Side-chain swaps in a minibinder for a LytTR-type domain

The target is an HTH LytTR-type domain-containing protein from Spirosoma.

Target sequence: MIPAIGITTRSIKVPGLEIPVLLNSIIRLQGDSNYTWLHLTAGVRPMLIAKNLKWFEDMIPEFVRVHKSELINPSFVQKYSAYNSTTLEVSLPNKHTVKVSRRRIDAVLIKLKHHRTNLC

Starting binder sequence: QHQSEAFIDRFLKYQNKLAIYAQRSGDPKLIAKYNELKDLSFKDPKKTLKALVKTVKEVEAAQ

The two are predicted to dock like this:
Amino acid sequence: MIPAIGITTRSIKVPGLEIPVLLNSIIRLQGDSNYTWLHLTAGVRPMLIAKNLKWFEDMIPEFVRVHKSELINPSFVQKYSAYNSTTLEVSLPNKHTVKVSRRRIDAVLIKLKHHRTNLC
Amino acid sequence: QHQSEAFIDRFLKYQNKLAIYAQRSGDPKLIAKYNELKDLSFKDPKKTLKALVKTVKEVEAAQ
């Protein structure tokens, strides 16, 4: 049984690919119809997988759904900025910023604050 | 030029294997090769697949 602290080494099996994908290699997942772009570390161009974003969200409860087309790895959040009660932006590597959809702001703040507390 | 379902499946398999190998290795030459081949995918798919397969096989043989 893997301890809760050890979940950062977890990988997922994607159908049709022999090599599992390490969760800590994924910065964010970008939905595109029935496909998802996996944005990885190390400056590689994104991988295209024939699974929709919902499939990944269900398989990876550790990640945070911030937008209808965006699922992020909270371990790569550099900062988040709440400009007012209806605006939340999350900063990721490579100068990528995601505006959190309004209905998700409260849940995302709770998840990001919780993740940050557990890292300390 | 037409692309069969089998060709597309093979193309994505090798492209995604190379992405993972490049990311895990951190090797700048391998990362650059993957990014180059990714950018060329729609311009000359047949030539690109040949290069993907060759590169992946070279990586796997070195393991």
């Amino acid at each position: 049984m893997i301890p809760a602290i050890g979940i950062t080494t977890r990988s997922i099996k994607v159908p049709g690919l022999e090599i599992p994908v390490l969760l800590n290699s994924i910065i964010r997942l970008q939905g595109d119809s029935n496909y998802t772009w996996l944005h990885l570390t190390a400056g590689v161009r994104p991988m295209l997988i024939a699974k929709n974003l919902k499939w990944f969200e269900d398989m990876i409860p550790e990640f945070v759904r911030v937008h209808k087309s965006e699922l992020i790895n909270p371990s790569f959040v550099q900062k988040y900025s709440a400009y007012n009660s209806t605006t939340l932006e999350v900063s990721l590597p490579n100068k990528h910023t995601v505006k959190v959809s309004r209905r998700r702001i409260d849940a995302v703040l709770i998840k990001l604050k919780h993740h940050r507390t557990n890292l300390c | 030029q037409h692309q069969s379902e089998a060709f597309i499946d093979r193309f994505l398999k090798y492209q995604n294997k190379l992405a993972i190998y490049a990311q895990r290795s951190g090797d700048p030459k391998l990362i650059a090769k993957y990014n180059e081949l990714k950018d060329l995918s729609f311009k000359d798919p047949k030539k690109t697949l040949k290069a993907l397969v060759k590169t992946v096989k070279e990586v796997e043989a070195a393991q």

However plausible they look, the structures and binding effects described here are computed, not measured.

Does the I31F variant retain less affinity than the template, the best design so far and for now the starting binder? Yes, it is predicted to retain less. Ile31, on the binder's second helix, rests against the target's Ala42 and Val44. With phenylalanine there, the binder cannot be placed reliably, perhaps because the ring is too bulky for this loop.

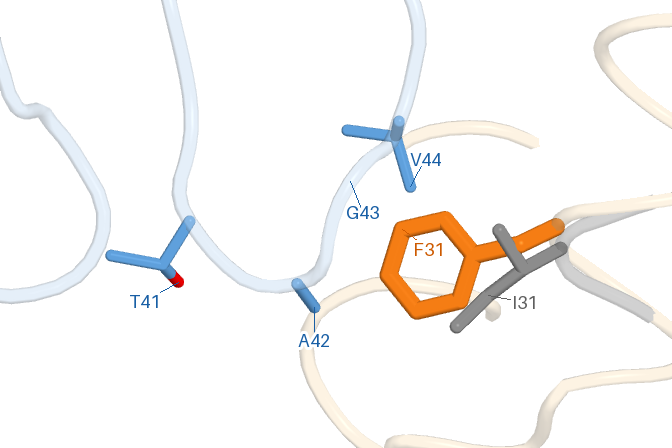
I31F is overlaid on the template's pose, with the old side chain gray, the new one orange and target residues Thr41 to Val44 blue. Each close-up shows one of several predicted models, with close polar atoms joined by dashes; some don't hold up in repeat predictions, and the text doesn't count them.

Is Q23H harmful or helpful? Harmful, according to the prediction. Gln23, on the binder's first helix, hydrogen-bonds to the target's Thr41 and lies against Ser25 and Val44. The histidine variant's pose is uncertain. Histidine can form hydrogen bonds too, but its stiff ring may not reach where a flexible amide does.

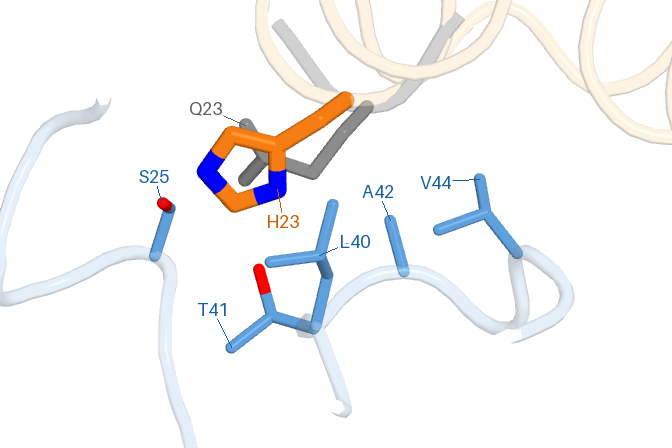
Q23H is laid onto the template's pose near the target's Ser25, Thr41 and Val44.

Would A19T help or hurt the interaction with the target? It is expected to hurt badly. The methyl group of Ala19, on the binder's first helix, sits against the target's Met47. No dependable arrangement emerges with threonine, whose branched side chain probably needs more room than this spot offers.

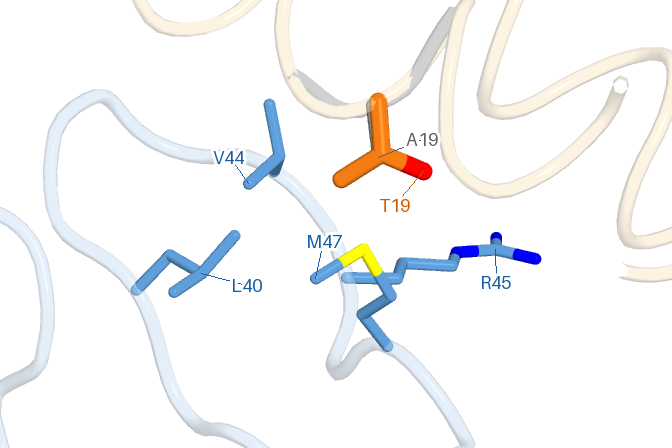
A19T is shown with the target's Leu40, Val44, Arg45 and Met47.

What consequence does A22W have for binding? Predicted binding becomes much weaker. Ala22, about a turn further along the binder's first helix, only grazes the target's Val44, and the tryptophan variant has no trustworthy pose. A light contact need not mean an empty pocket, and the large indole may collide with the target's loop.

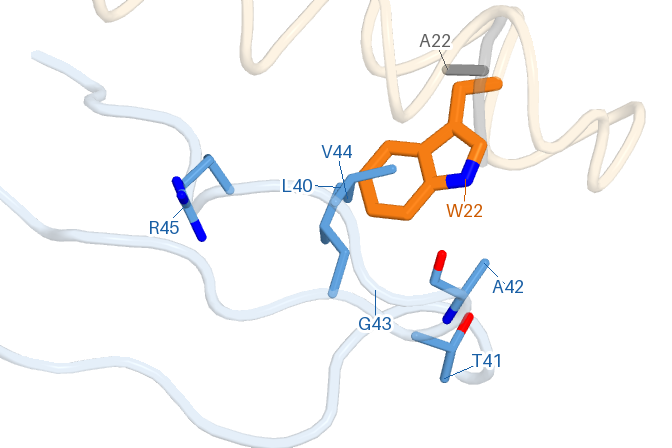
A22W is superimposed on the template's pose beside target residues Leu40 to Arg45.

Does the I31V variant hold the target less tightly than the template does? Yes, its modelled affinity is lower. Valine is a carbon shorter than the binder's Ile31 and may fall short of the target's Ala42 and Val44, though its placement is unresolved. Since both a larger and a smaller hydrophobic residue lose ground, fit seems to matter here.

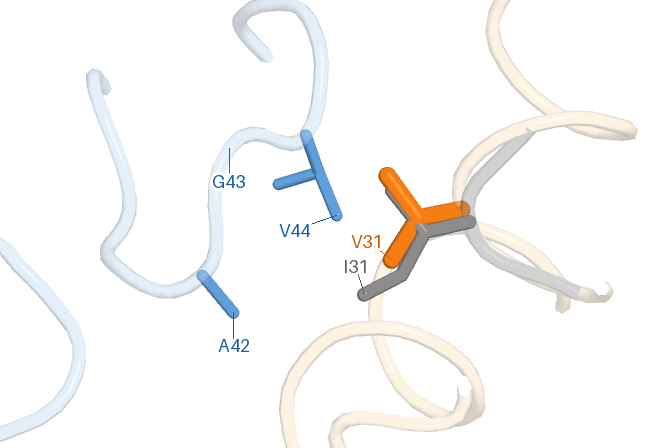
I31V is overlaid on the template's pose by the target's Ala42, Gly43 and Val44.

Is K17M a harmful swap or a helpful one? Harmful, as computed. Lys17, on the binder's first helix, forms a salt bridge with the target's Glu18 and leans on Ile19. Methionine offers a similar greasy stem without the charge, so the lost ion pair may contribute, but the variant's contacts are too uncertain to tell.

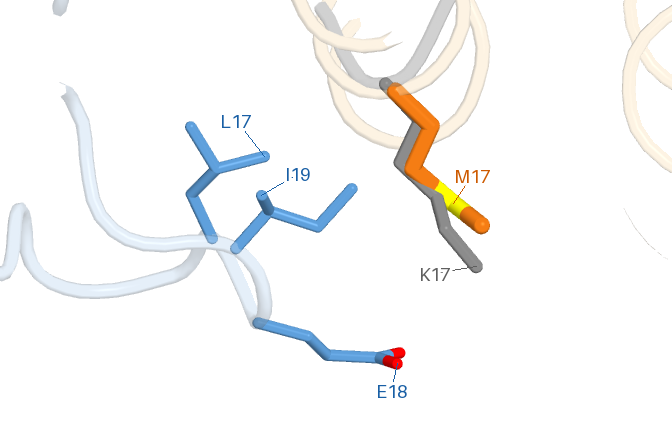
K17M is laid onto the template's pose next to the target's Leu17, Glu18 and Ile19.

Would A19V help or hurt? Hurt, and by a wide predicted margin. Where the binder's Ala19 meets the target's Met47, valine yields no convincing pose. Valine has roughly threonine's shape without the hydroxyl, so the two trials together point to bulk or branching, more than polarity, as the likely trouble. Both residues also suit a helix less well than alanine.

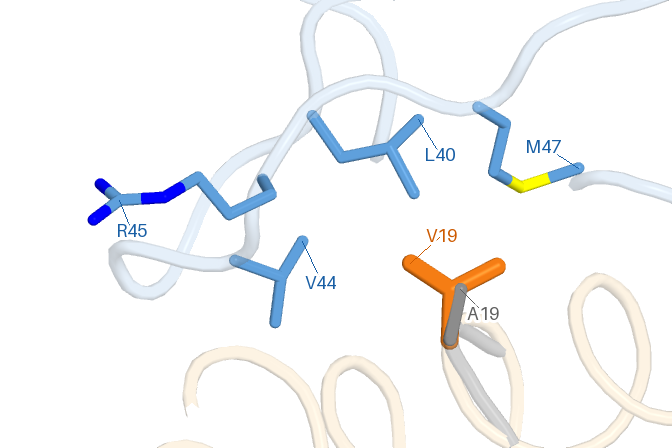
A19V is placed on the template's pose among the target's Leu40, Val44, Arg45 and Met47.

What does N35S do to binding? The modelled binding becomes far weaker. Asn35, on the binder's second helix, hydrogen-bonds to the backbone of the target's Gly43 and Arg45 and also rests against that arginine. The serine variant cannot be positioned with confidence. Its short hydroxyl presumably cannot span the backbone groups that an amide links.

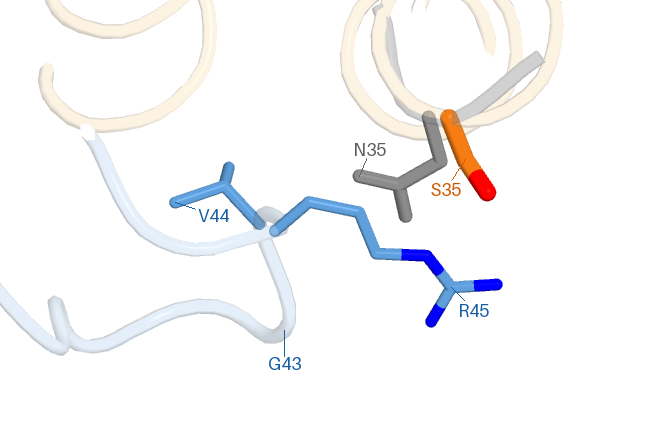
N35S is overlaid on the template's pose beside the target's Gly43, Val44 and Arg45.

Does the R24E variant keep less affinity than the template? Yes, it is computed to keep less. Arg24, on the binder's first helix, donates a hydrogen bond to the backbone of the target's Pro20. Where glutamate would sit is unclear, but a carboxylate has no hydrogen to offer a backbone carbonyl, which could explain the loss.

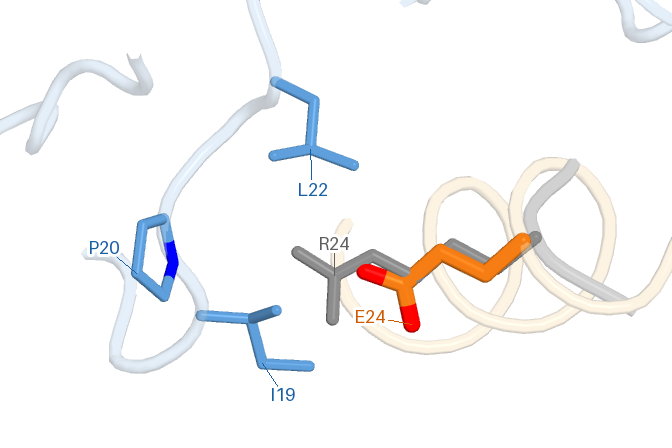
R24E is superimposed on the template's pose near the target's Ile19, Pro20 and Leu22.

Is Q23E harmful or helpful? Harmful, the prediction suggests. Glutamate has nearly the shape of the binder's Gln23, yet it gives no reliable pose. It may pair less well with the target's Thr41, or pay for carrying a charge beside Val44. Taken with histidine, it suggests that the neutral, flexible amide is what suits this site.

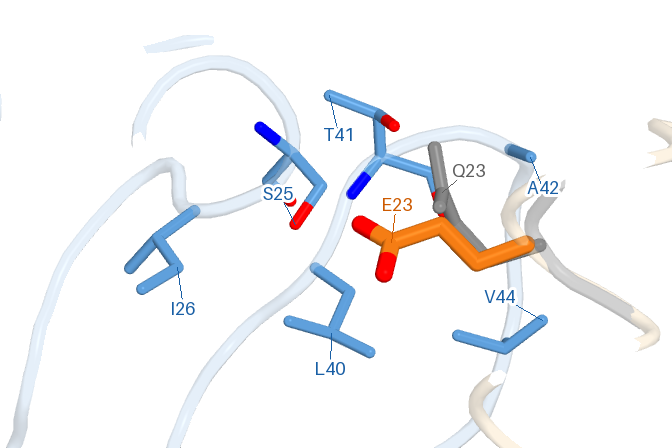
Q23E is laid onto the template's pose with the target's Ser25, Thr41 and Val44.

Would E5K help or hurt the interaction? It is predicted to help greatly, and this variant becomes the template. Neither Glu5 nor Lys5, early in the binder's first helix, keeps a lasting contact with the target, so the contacts do not explain the gain. Reversing the charge might act through the binder's own fold or through longer-range electrostatics.

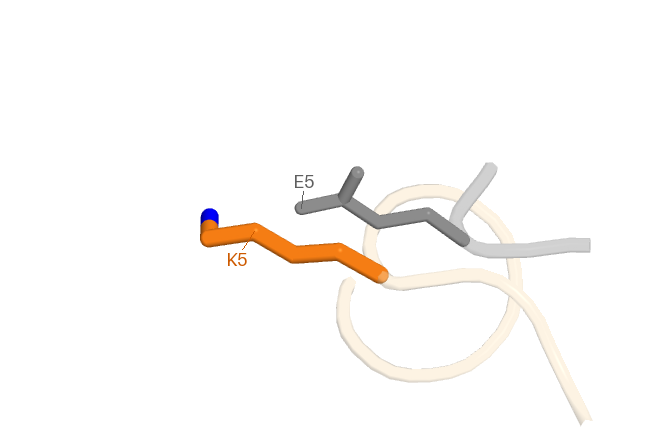
E5K is shown in close-up, with no target residue near enough to draw.

What consequence does N35Y have for this new template? Binding is expected to become much weaker, and the swap is dropped. It removes the binder amide that bonds to the backbone of the target's Gly43 and Arg45, and leaves the pose in doubt. Small serine and large tyrosine both fare badly, so asparagine's particular reach and bonding pattern appear to count.

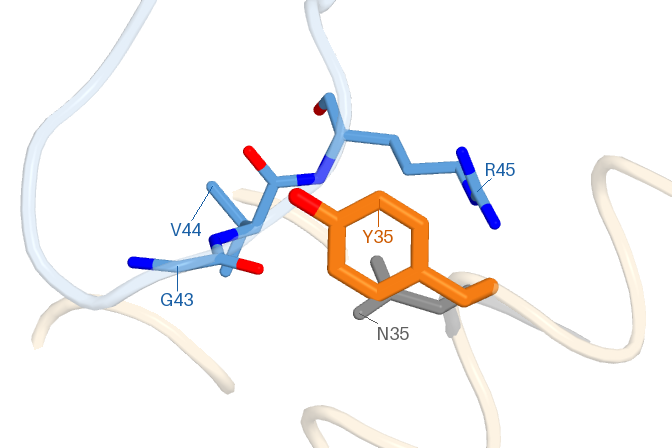
N35Y is overlaid on the template's pose by the target's Gly43, Val44 and Arg45.

Does the F11L variant retain less affinity than the template? No, it is predicted to hold more, so Leu11 joins Lys5 in the template. Neither phenylalanine nor leucine at this position of the binder's first helix touches the target consistently. The contacts offer no explanation, although leucine's liking for helices might steady the binder.

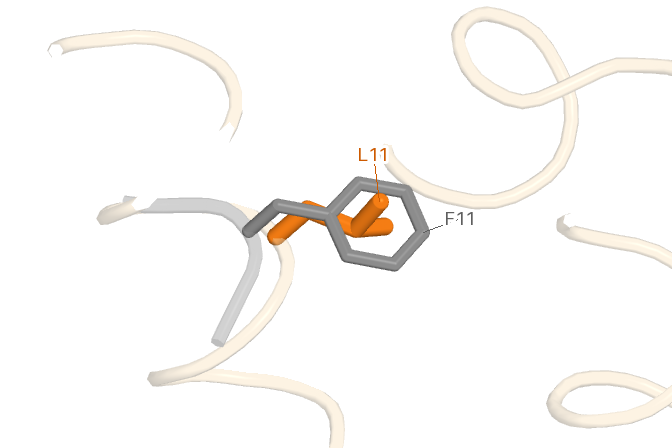
F11L is shown in close-up, with no target residue within drawing distance.

Is D39N harmful or helpful? Harmful to predicted binding, so the template keeps Asp39. This aspartate, on the binder's second helix, forms a salt bridge with the target's Arg45. Asparagine still hydrogen-bonds to that arginine and lies against it, but it is neutral. The partner stays while the ion pair goes, which implies that the charge itself is valuable.

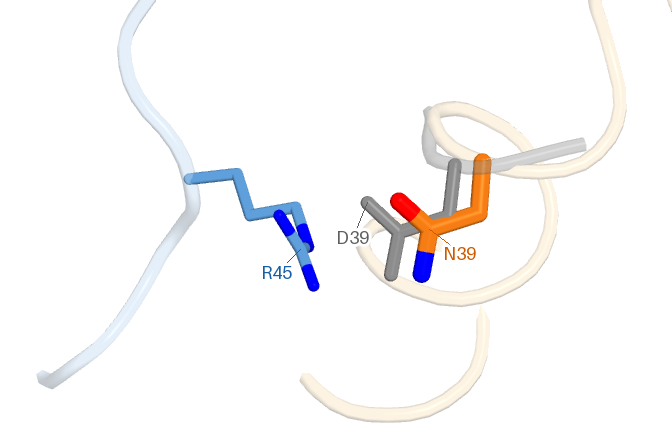
D39N is shown with the target's Arg45.

Would K17M help or hurt now that the template carries Lys5 and Leu11? It is computed to hurt severely, and Lys17 stays. In this template the binder's Lys17 rests on the target's Ile19 with no steady bridge to Glu18, and Met17 does the same, so the contacts leave the loss unexplained. Methionine loses in both backgrounds, hinting that positive charge near Glu18 is useful even without a fixed pairing.

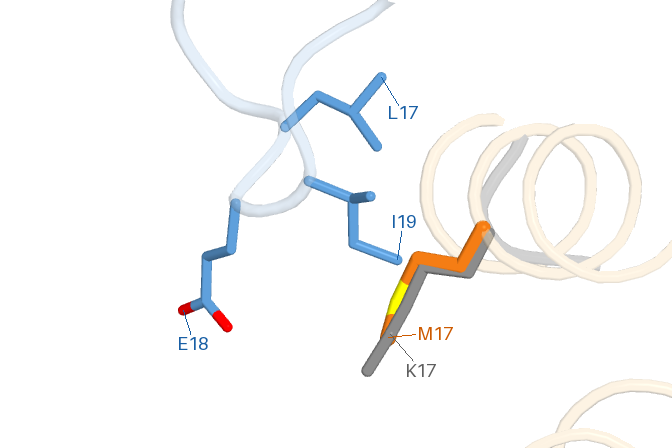
K17M is shown beside the target's Leu17, Glu18 and Ile19.

What does K38F do to binding? Predicted binding becomes stronger, and the swap is carried forward. Before the swap, Lys38 on the binder's second helix lies against only the target's Arg45. Phe38 keeps that contact and also reaches the target's Trp37 and Pro46. An aromatic ring pairs well with indole, proline and arginine surfaces, so broader packing is the likely reason.

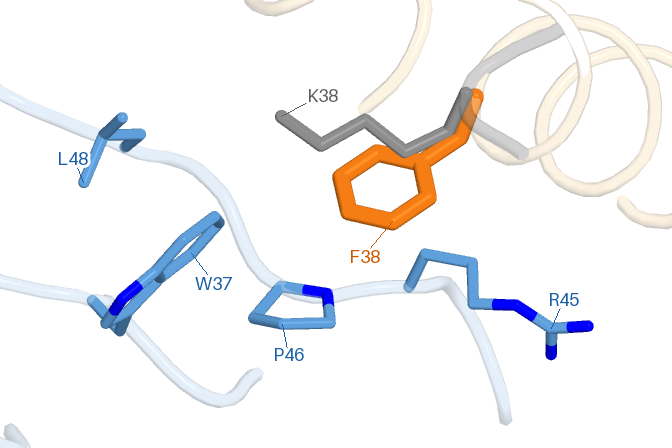
K38F is shown among the target's Trp37, Arg45, Pro46 and Leu48.

The best design of the series combines E5K, F11L and K38F. It is predicted to bind far better than the start, and its interface is modelled with confidence.

Final binder sequence: QHQSKAFIDRLLKYQNKLAIYAQRSGDPKLIAKYNELFDLSFKDPKKTLKALVKTVKEVEAAQ

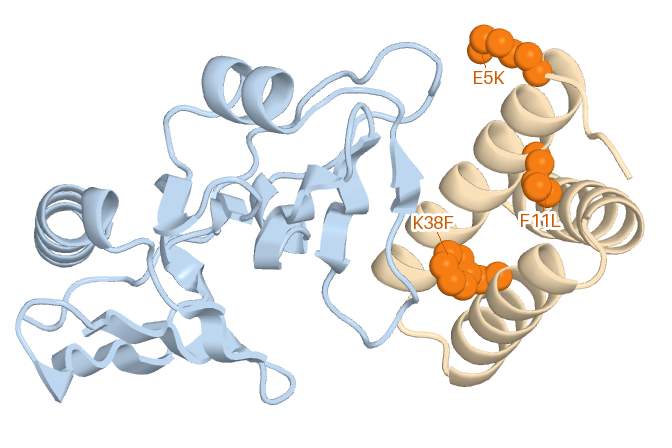
The whole final complex has the target in pale blue and the binder in pale orange, with side chains that differ from the start as orange spheres.

So what does this target want from a binder? On the binder's first helix, the predictions favor a small Ala19 against the target's Met47, a positive Lys17 near Glu18 and Ile19, a neutral Gln23 amide for Thr41, and an Arg24 donor for the Pro20 backbone. On the second helix, they favor Ile31 against the target's Val44, Asn35 bonded to the Gly43 and Arg45 backbone, an aromatic Phe38 by Trp37 and Pro46, and a negative Asp39 opposite Arg45. The binder's Leu12, Lys13, Asn16, Ile20, Tyr21 and Tyr34 also carry the modelled interface, though no trial tests them, while its Lys5 and Leu11 are favored without any steady contact.

The predictions weigh most heavily against branched residues at binder position 19, tryptophan at 22, serine or tyrosine at 35 and methionine at 17. They also discourage resizing the binder's Ile31, replacing the Gln23 amide, reversing the charge of Arg24 or neutralizing Asp39.